# Minibinder substitutions against an archaeal guanylate kinase-like protein

The target is a guanylate kinase-like domain-containing protein from Archaea, and the sequence shown may be a single domain of it. Its binding site combines arginine-bearing helices and loops with a patch of tyrosines and aliphatic side chains.

Target sequence: MSNETKNYPGILILFVGNSGSGKDSIISGVTKKYPPNLKQPLVVKRFITRPSSGYEDNYSITEETFKKMNKQGKFALTWYIYNLFYGIPIEIDNWLKKGNPVIVNVSRTVIHEAQKKYKNCKVIFVKVPFEITRKRIRERGREDGKILKKRIERARTHQSFPHADYVVDNSDNLKDAISQALEYIIRCVQCSR

Starting design, a 63-residue minibinder that meets the site mainly through two helices: QSISDFDPKNPTDDQVDDAYNIYDEALDYYQKGKKKGLLTPKQIAWYEKALAAFEKFFKGYYA

Structure prediction before any mutation:
Amino acid sequence: MSNETKNYPGILILFVGNSGSGKDSIISGVTKKYPPNLKQPLVVKRFITRPSSGYEDNYSITEETFKKMNKQGKFALTWYIYNLFYGIPIEIDNWLKKGNPVIVNVSRTVIHEAQKKYKNCKVIFVKVPFEITRKRIRERGREDGKILKKRIERARTHQSFPHADYVVDNSDNLKDAISQALEYIIRCVQCSR
Amino acid sequence: QSISDFDPKNPTDDQVDDAYNIYDEALDYYQKGKKKGLLTPKQIAWYEKALAAFEKFFKGYYA
């Protein structure tokens, strides 16, 4: 497999953030408000080996299908956490070659690989108030009280991602978070030669 | 791309954060889908096995 970096005119934008940070809402708002006179972004649906619940905007596939597609070169990026495989379709390269931005919701662990493969790549971390994260953990949790408490403490101490190129602050309202993300992306596109 | 470079006995901070984020997403979708009757028995079994595996990992991590 080639280790050469892809130098496409289009920018690869990686959104990262904790569950419930509002990443998908921000991405949706960016696309809705994106200037029509600029090349429009592709918002990428991920392939995931988690069965569909009816509530997610991803392509649910079996592990067998994932491995077959991966062997066929169908993914630009892949990652694995425990029993879950994730894939970003290779078709993002077609958009990037044409100069379009590509927006992807990814996990932290794939970012290093993505930056090695794509020269024109930026990482946006979406930050939310800790209290929102704490409330969600308490409301959904099925862990015992000791583990739940340790999980909340980890969330308090791990509110940042120092490898991000830009931090979107979703602490007040979604409209401001969308504006932050949109302005940064447009700036990156217009500064790119 | 390394697909299975995850060592559950010595995970990185990013790997732990990703595991929790994936766990939270799976749990949210499972609870919503189950409540609405959208999951088959096979899907329920899959989610319970996956969630239990994450929960076992977190217990070991904090032991």

All structures and binding outcomes here are computational predictions, and none comes from an experiment.

## Round 1: I22E

Binder I22, in helix 1, rests against target I81 and Y86. Against the starting design, I22E likely ties on predicted binding and is not kept. The glutamate touches target I81 and L84, forms a salt bridge with R50 and hydrogen-bonds to Y86. These polar gains may just offset the cost of partly burying a charge.

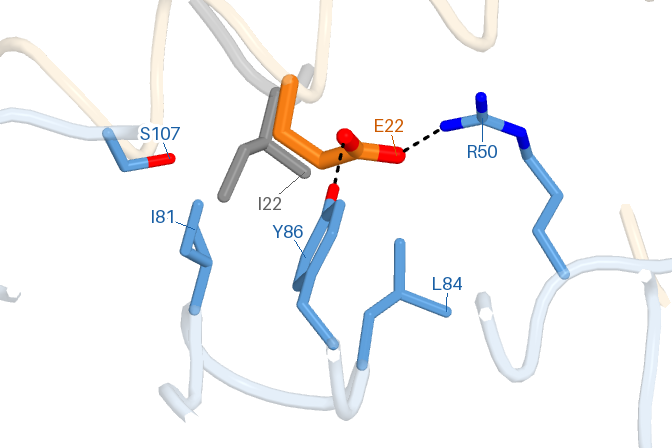
I22E, with the old side chain in gray, the new one in orange, and target R50, I81, L84 and Y86 in blue. Throughout, dashed lines are the polar contacts of just the one model drawn; a bond that most other predictions lack is treated as absent in the text.

## Round 2: E25R+F58N

Binder E25, in helix 1, forms a salt bridge with target R50, while binder F58, in helix 2, only grazes target E143 and I147. E25R+F58N is likely a large setback and is dropped. The variant cannot be placed reliably on the target, so its contacts are unknown. Repulsion from target R50 is plausible, but losing the phenylalanine could also disturb the binder's fold.

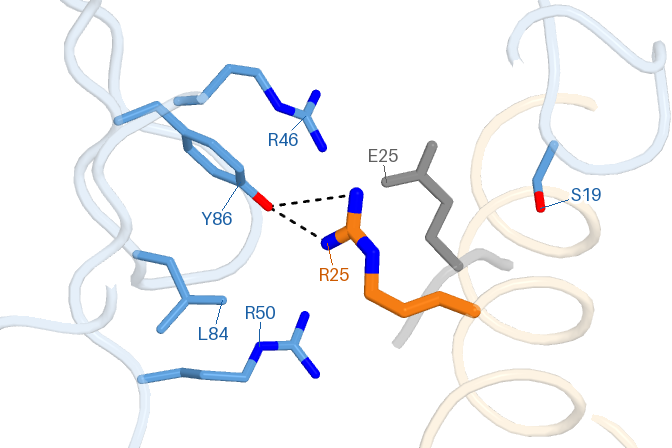
E25R near target R46, R50 and Y86.

## Round 3: I3L+Y20L

Binder I3, in the N-terminal loop, touches target Y80 and F85, and binder Y20, in helix 1, lies against target R151. The short version for I3L+Y20L: likely no change in modelled binding, so the starting design stays. L3 meets target F66, T78 and F85, and L20 retains target R151. Leucine appears to offer comparable nonpolar contact.

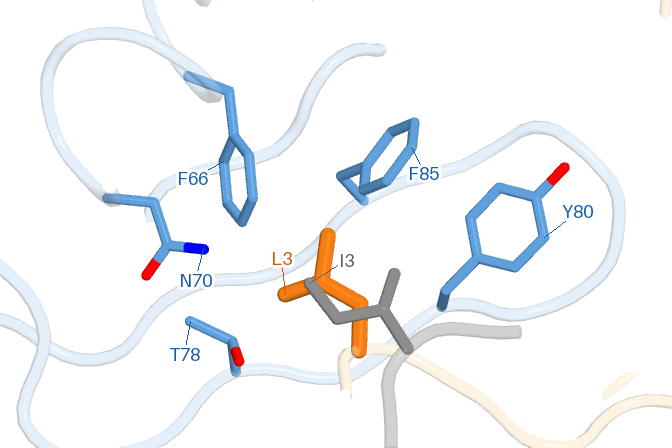
I3L beside target F66, T78, Y80 and F85.

## Round 4: A26N+K32L

In binder helix 1, A26 scarcely reaches target R50, and K32 leans on target Y55. Compared with the starting design, A26N+K32L is predicted to bind better, and both substitutions carry forward. N26 hydrogen-bonds to target R50, while L32 stays on Y55. An amide oxygen suits arginine's hydrogen-bond donors, which may explain the gain, though this round cannot separate the two changes.

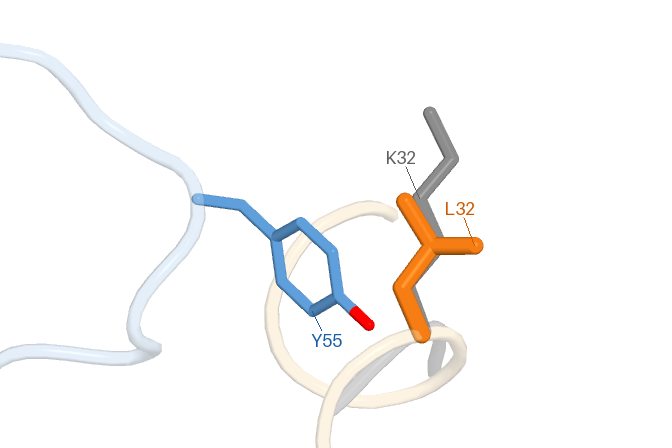
K32L beside target Y55.

## Round 5: Y20D

Binder Y20 lies along target R151. Against the best design so far, Y20D likely ties on computed binding and is set aside. D20 makes a salt bridge and a backbone hydrogen bond to that arginine, while binder Y62 loses touch with target I147. Charge pairing seems to be an even trade for aromatic packing here.

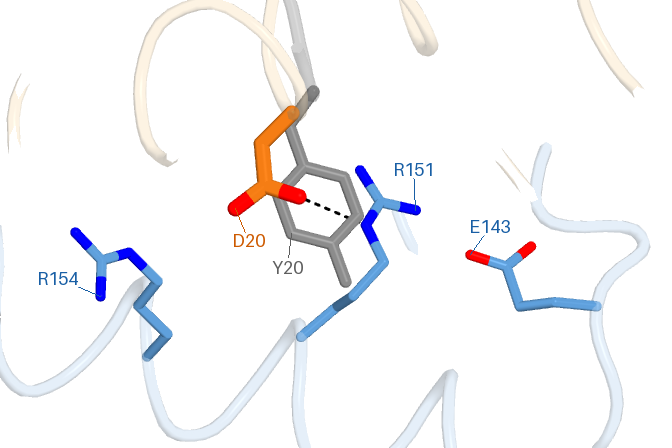
Y20D with target E143, R151 and R154.

## Round 6: Y29H+F54W

Binder Y29, in helix 1, sits among target R50, S53, Y55 and E56, and binder F54, in helix 2, touches target Y82. Y29H+F54W is likely a setback and is not kept. H29 hydrogen-bonds to target S53 but loses R50 and Y55. W54 adds contact with target L84 and a hydrogen bond to the Y82 backbone. Lost packing at position 29 may outweigh these additions, although the bulkier tryptophan could also be responsible.

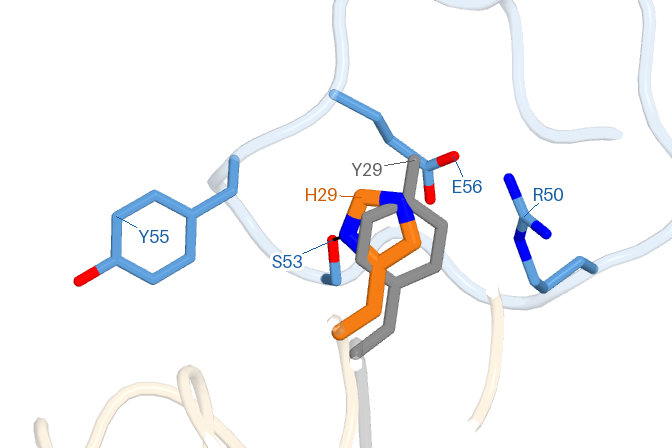
Y29H among target R50, S53, Y55 and E56.

## Round 7: D14Y+W46I

Binder D14, in helix 1, touches target R108, and binder W46, in helix 2, spans target R50, P51 and L84. The short version for D14Y+W46I: much worse predicted binding, so neither stays. Y14 contacts target F161 and hydrogen-bonds to H163, while I46 reaches only target P51. Binder N26 also loses its bond to target R50. Removing the broad ring, or an acid beside an arginine, could account for the decline.

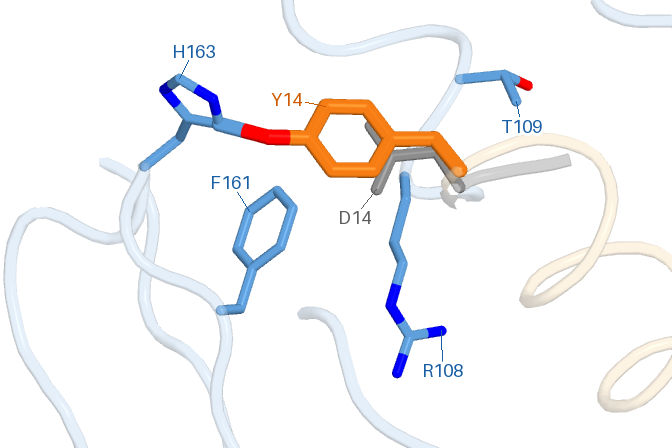
D14Y with target R108, F161 and H163.

## Round 8: W46E

Binder W46, which covers target R50, P51 and L84, now changes alone. Compared with the best design so far, W46E is predicted to bind worse, so tryptophan stays. E46 touches only target P51, and the bond from binder N26 to target R50 again disappears. The indole probably supplies a wide packing surface and helps position that arginine, with which the glutamate forms no salt bridge.

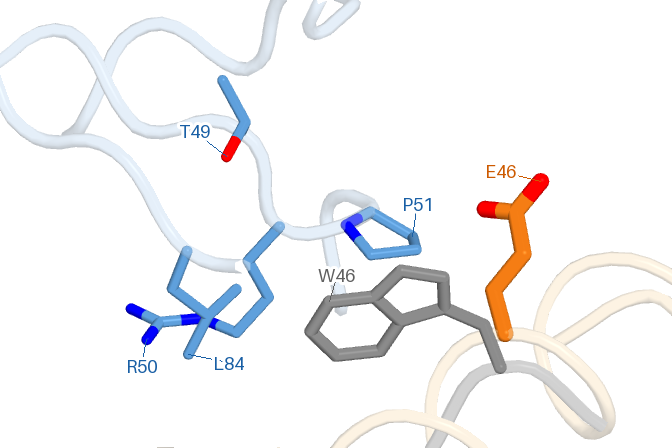
W46E near target R50, P51 and L84.

## Round 9: D17N+L32I

In binder helix 1, D17 forms salt bridges with target R108 and R154, and L32 touches target Y55. Against the best design so far, D17N+L32I likely loses heavily on predicted binding and is dropped. N17 hydrogen-bonds to target R154 but cannot form salt bridges, and binder D18 loses its own bridge to target R108. Because I32 still meets target Y55, the missing charge is the likelier cause, though it is not tested alone.

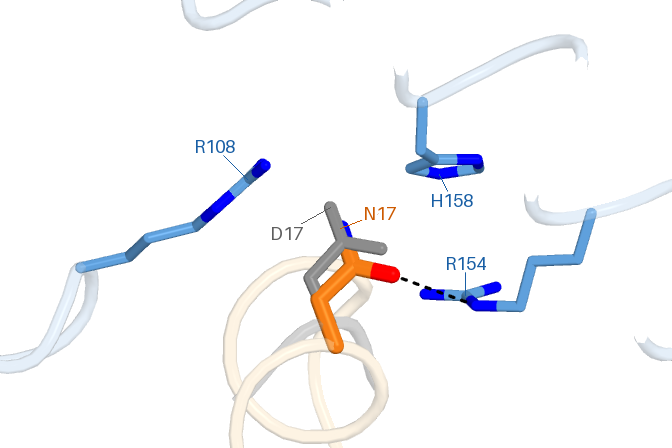
D17N with target R108, R154 and H158.

## Round 10: F6L+N21D

Binder F6, in the N-terminal loop, touches target Y82. Binder N21, in helix 1, contacts target N18 and hydrogen-bonds to the S19 backbone. F6L+N21D is likely an improvement and becomes the best design so far. D21 forms a salt bridge with target R108, and L6 stays on Y82. Binder Q1 and S2 gain hydrogen bonds to target Y82 and N83, respectively. The added charge pair, a repositioned loop or both may be helping.

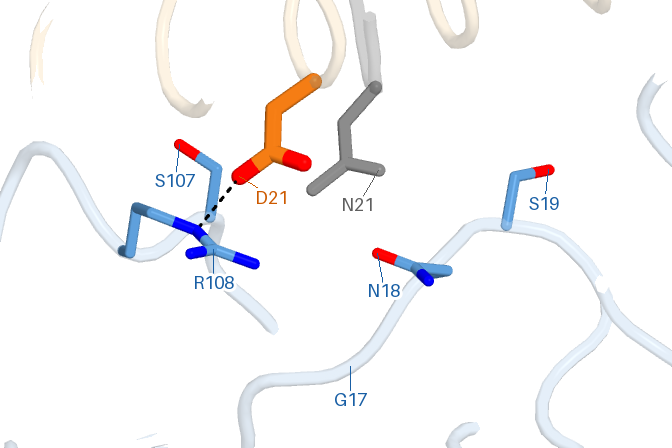
N21D near target N18, S19 and R108.

## Round 11: L32K

Binder L32, resting on target Y55, returns to lysine. The short version for L32K: likely no change in modelled binding, so leucine remains. K32 also lies against the tyrosine, presumably through its aliphatic stem. The tie suggests that A26N supplies the gain in round 4, although the surrounding design now differs.

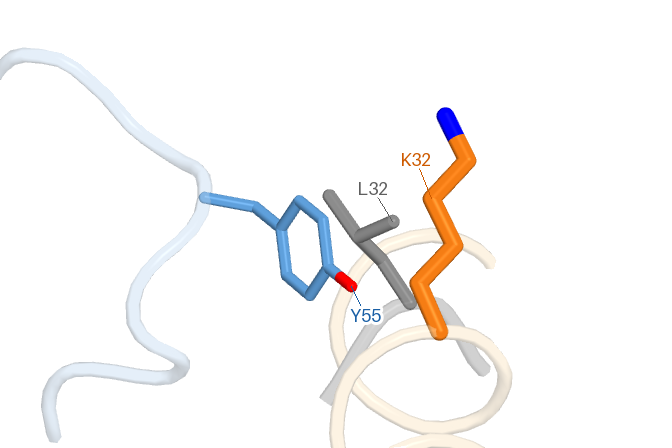
L32K next to target Y55.

## Round 12: S4E

Binder S4, in the N-terminal loop, has no consistent contact with the target. Compared with the best design so far, S4E is predicted to bind better and carries forward. E4 hydrogen-bonds to target N83, replacing the bond from binder S2, and binder D13 regains contact with target H158. The longer side chain may anchor the loop better, and its charge may suit this arginine-rich site.

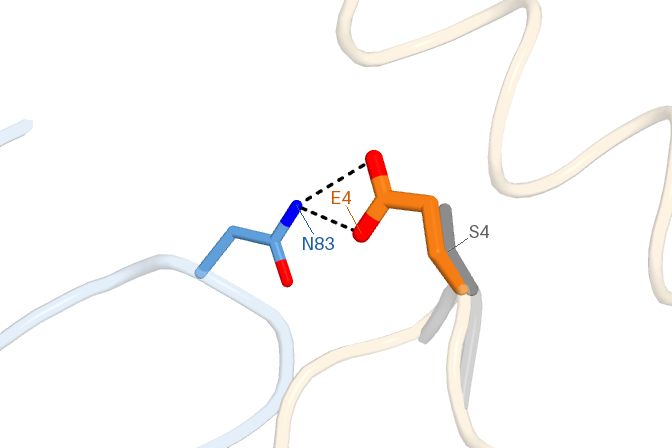
S4E beside target N83.

## Round 13: Q15I+G33M

In binder helix 1, Q15 hydrogen-bonds through its backbone to target Y82, and G33 just brushes target Y55. Against the best design so far, Q15I+G33M likely loses on computed binding and is not kept. Neither new residue holds a contact with the target, and binder I3 loses its backbone bond to target N83. The added hydrophobic bulk may shift the binder without finding a partner.

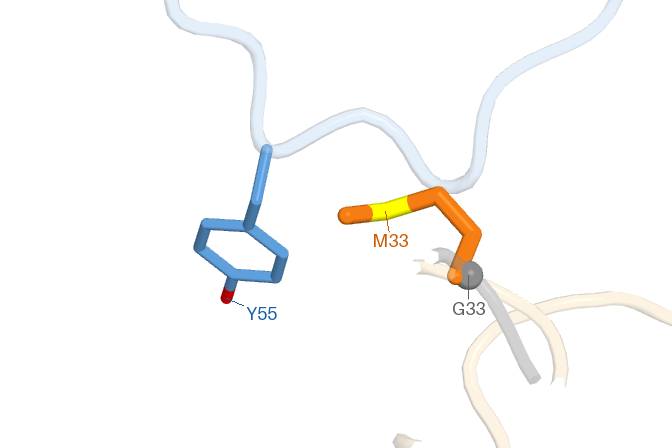
G33M near target Y55.

## Round 14: Q43K

Binder Q43, in helix 2, rests on target P51. Q43K is likely a wash, so glutamine stays. K43 keeps that contact and hydrogen-bonds to the backbone of target S52, but binder Y29 and L38 lose backbone bonds to target Y55 and S53. Gains and losses along this target loop appear to cancel.

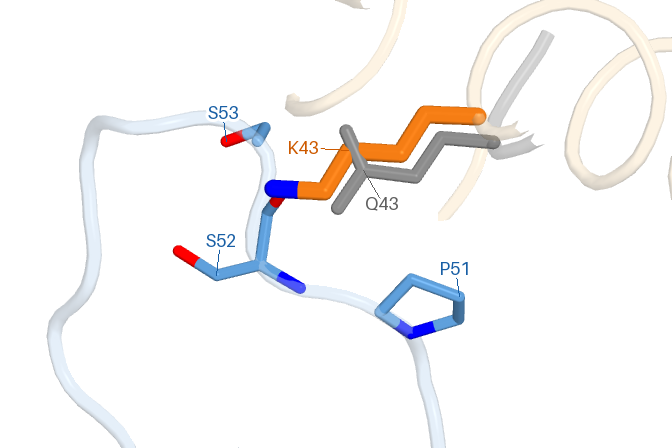
Q43K with target P51, S52 and S53.

## Round 15: I22D+D28E

In binder helix 1, I22 now touches target I81 and Y82. Binder D28, in the same helix, hydrogen-bonds to target S19 and lies against R140, forming a salt bridge with it. The short version for I22D+D28E: much worse predicted binding, so the pair is dropped. D22 hydrogen-bonds to target Y86 but leaves Y82, and E28 keeps only the salt bridge. Binder Q1, I3 and E4 lose their bonds to target Y82 and N83. Since I22E ties in round 1, charge at position 22 seems an incomplete explanation, and side-chain length at either position may matter.

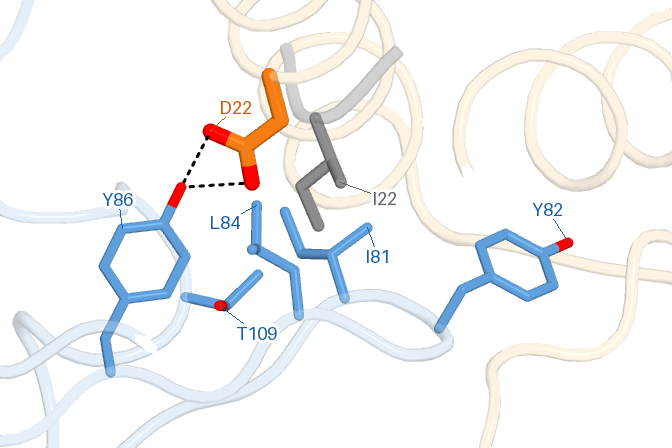
I22D among target I81, Y82, L84 and Y86.

## The final design: S4E+F6L+N21D+A26N+K32L

The best design overall comes from round 12. It is predicted to bind far better than the starting design, and its interface is modelled with confidence.

Final sequence: QSIEDLDPKNPTDDQVDDAYDIYDENLDYYQLGKKKGLLTPKQIAWYEKALAAFEKFFKGYYA

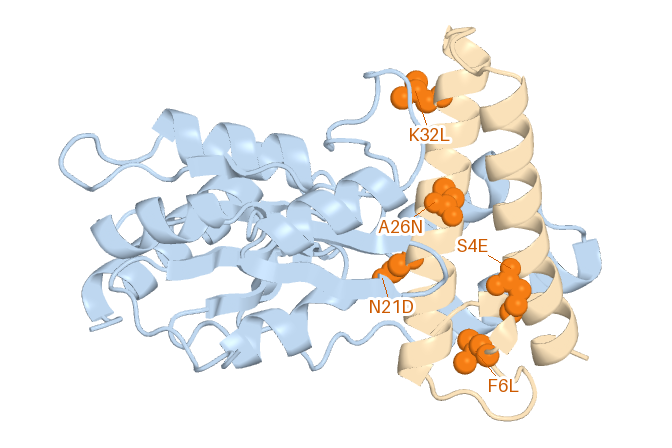
The final complex, with the target in pale blue, the binder in pale orange and the side chains that differ from the start as orange spheres.

## What this target wants from a binder

The predictions favor an acidic face on helix 1, matched to the target's arginines. Binder D13 and D17 pair with target R154, D17 and D21 with R108, D24 with R140 and R151, E25 with R46 and R50, and D28 with R140. From helix 2, binder E48 and E55 pair with target R142.

Around target R50, the favored arrangement is broad aromatic rings at binder positions 29 and 46, plus a hydrogen-bond acceptor such as asparagine at 26. The binder's N-terminal loop fares best held against target Y82 and N83, with glutamate at position 4. Binder positions 3, 20, 32 and 43 tolerate the alternatives tried in the tied variants, and position 22 accepts isoleucine or glutamate in the starting design.

The clearest single change to avoid is replacing binder W46 with glutamate. Paired substitutions, where blame is less certain, also argue against reversing the charge at binder position 25, neutralizing 17, shrinking the ring at 29, adding hydrophobic bulk at 15 and 33, or combining I22D with D28E. A new hydrogen bond or salt bridge does not ensure better predicted binding, so it needs weighing against the contacts it displaces.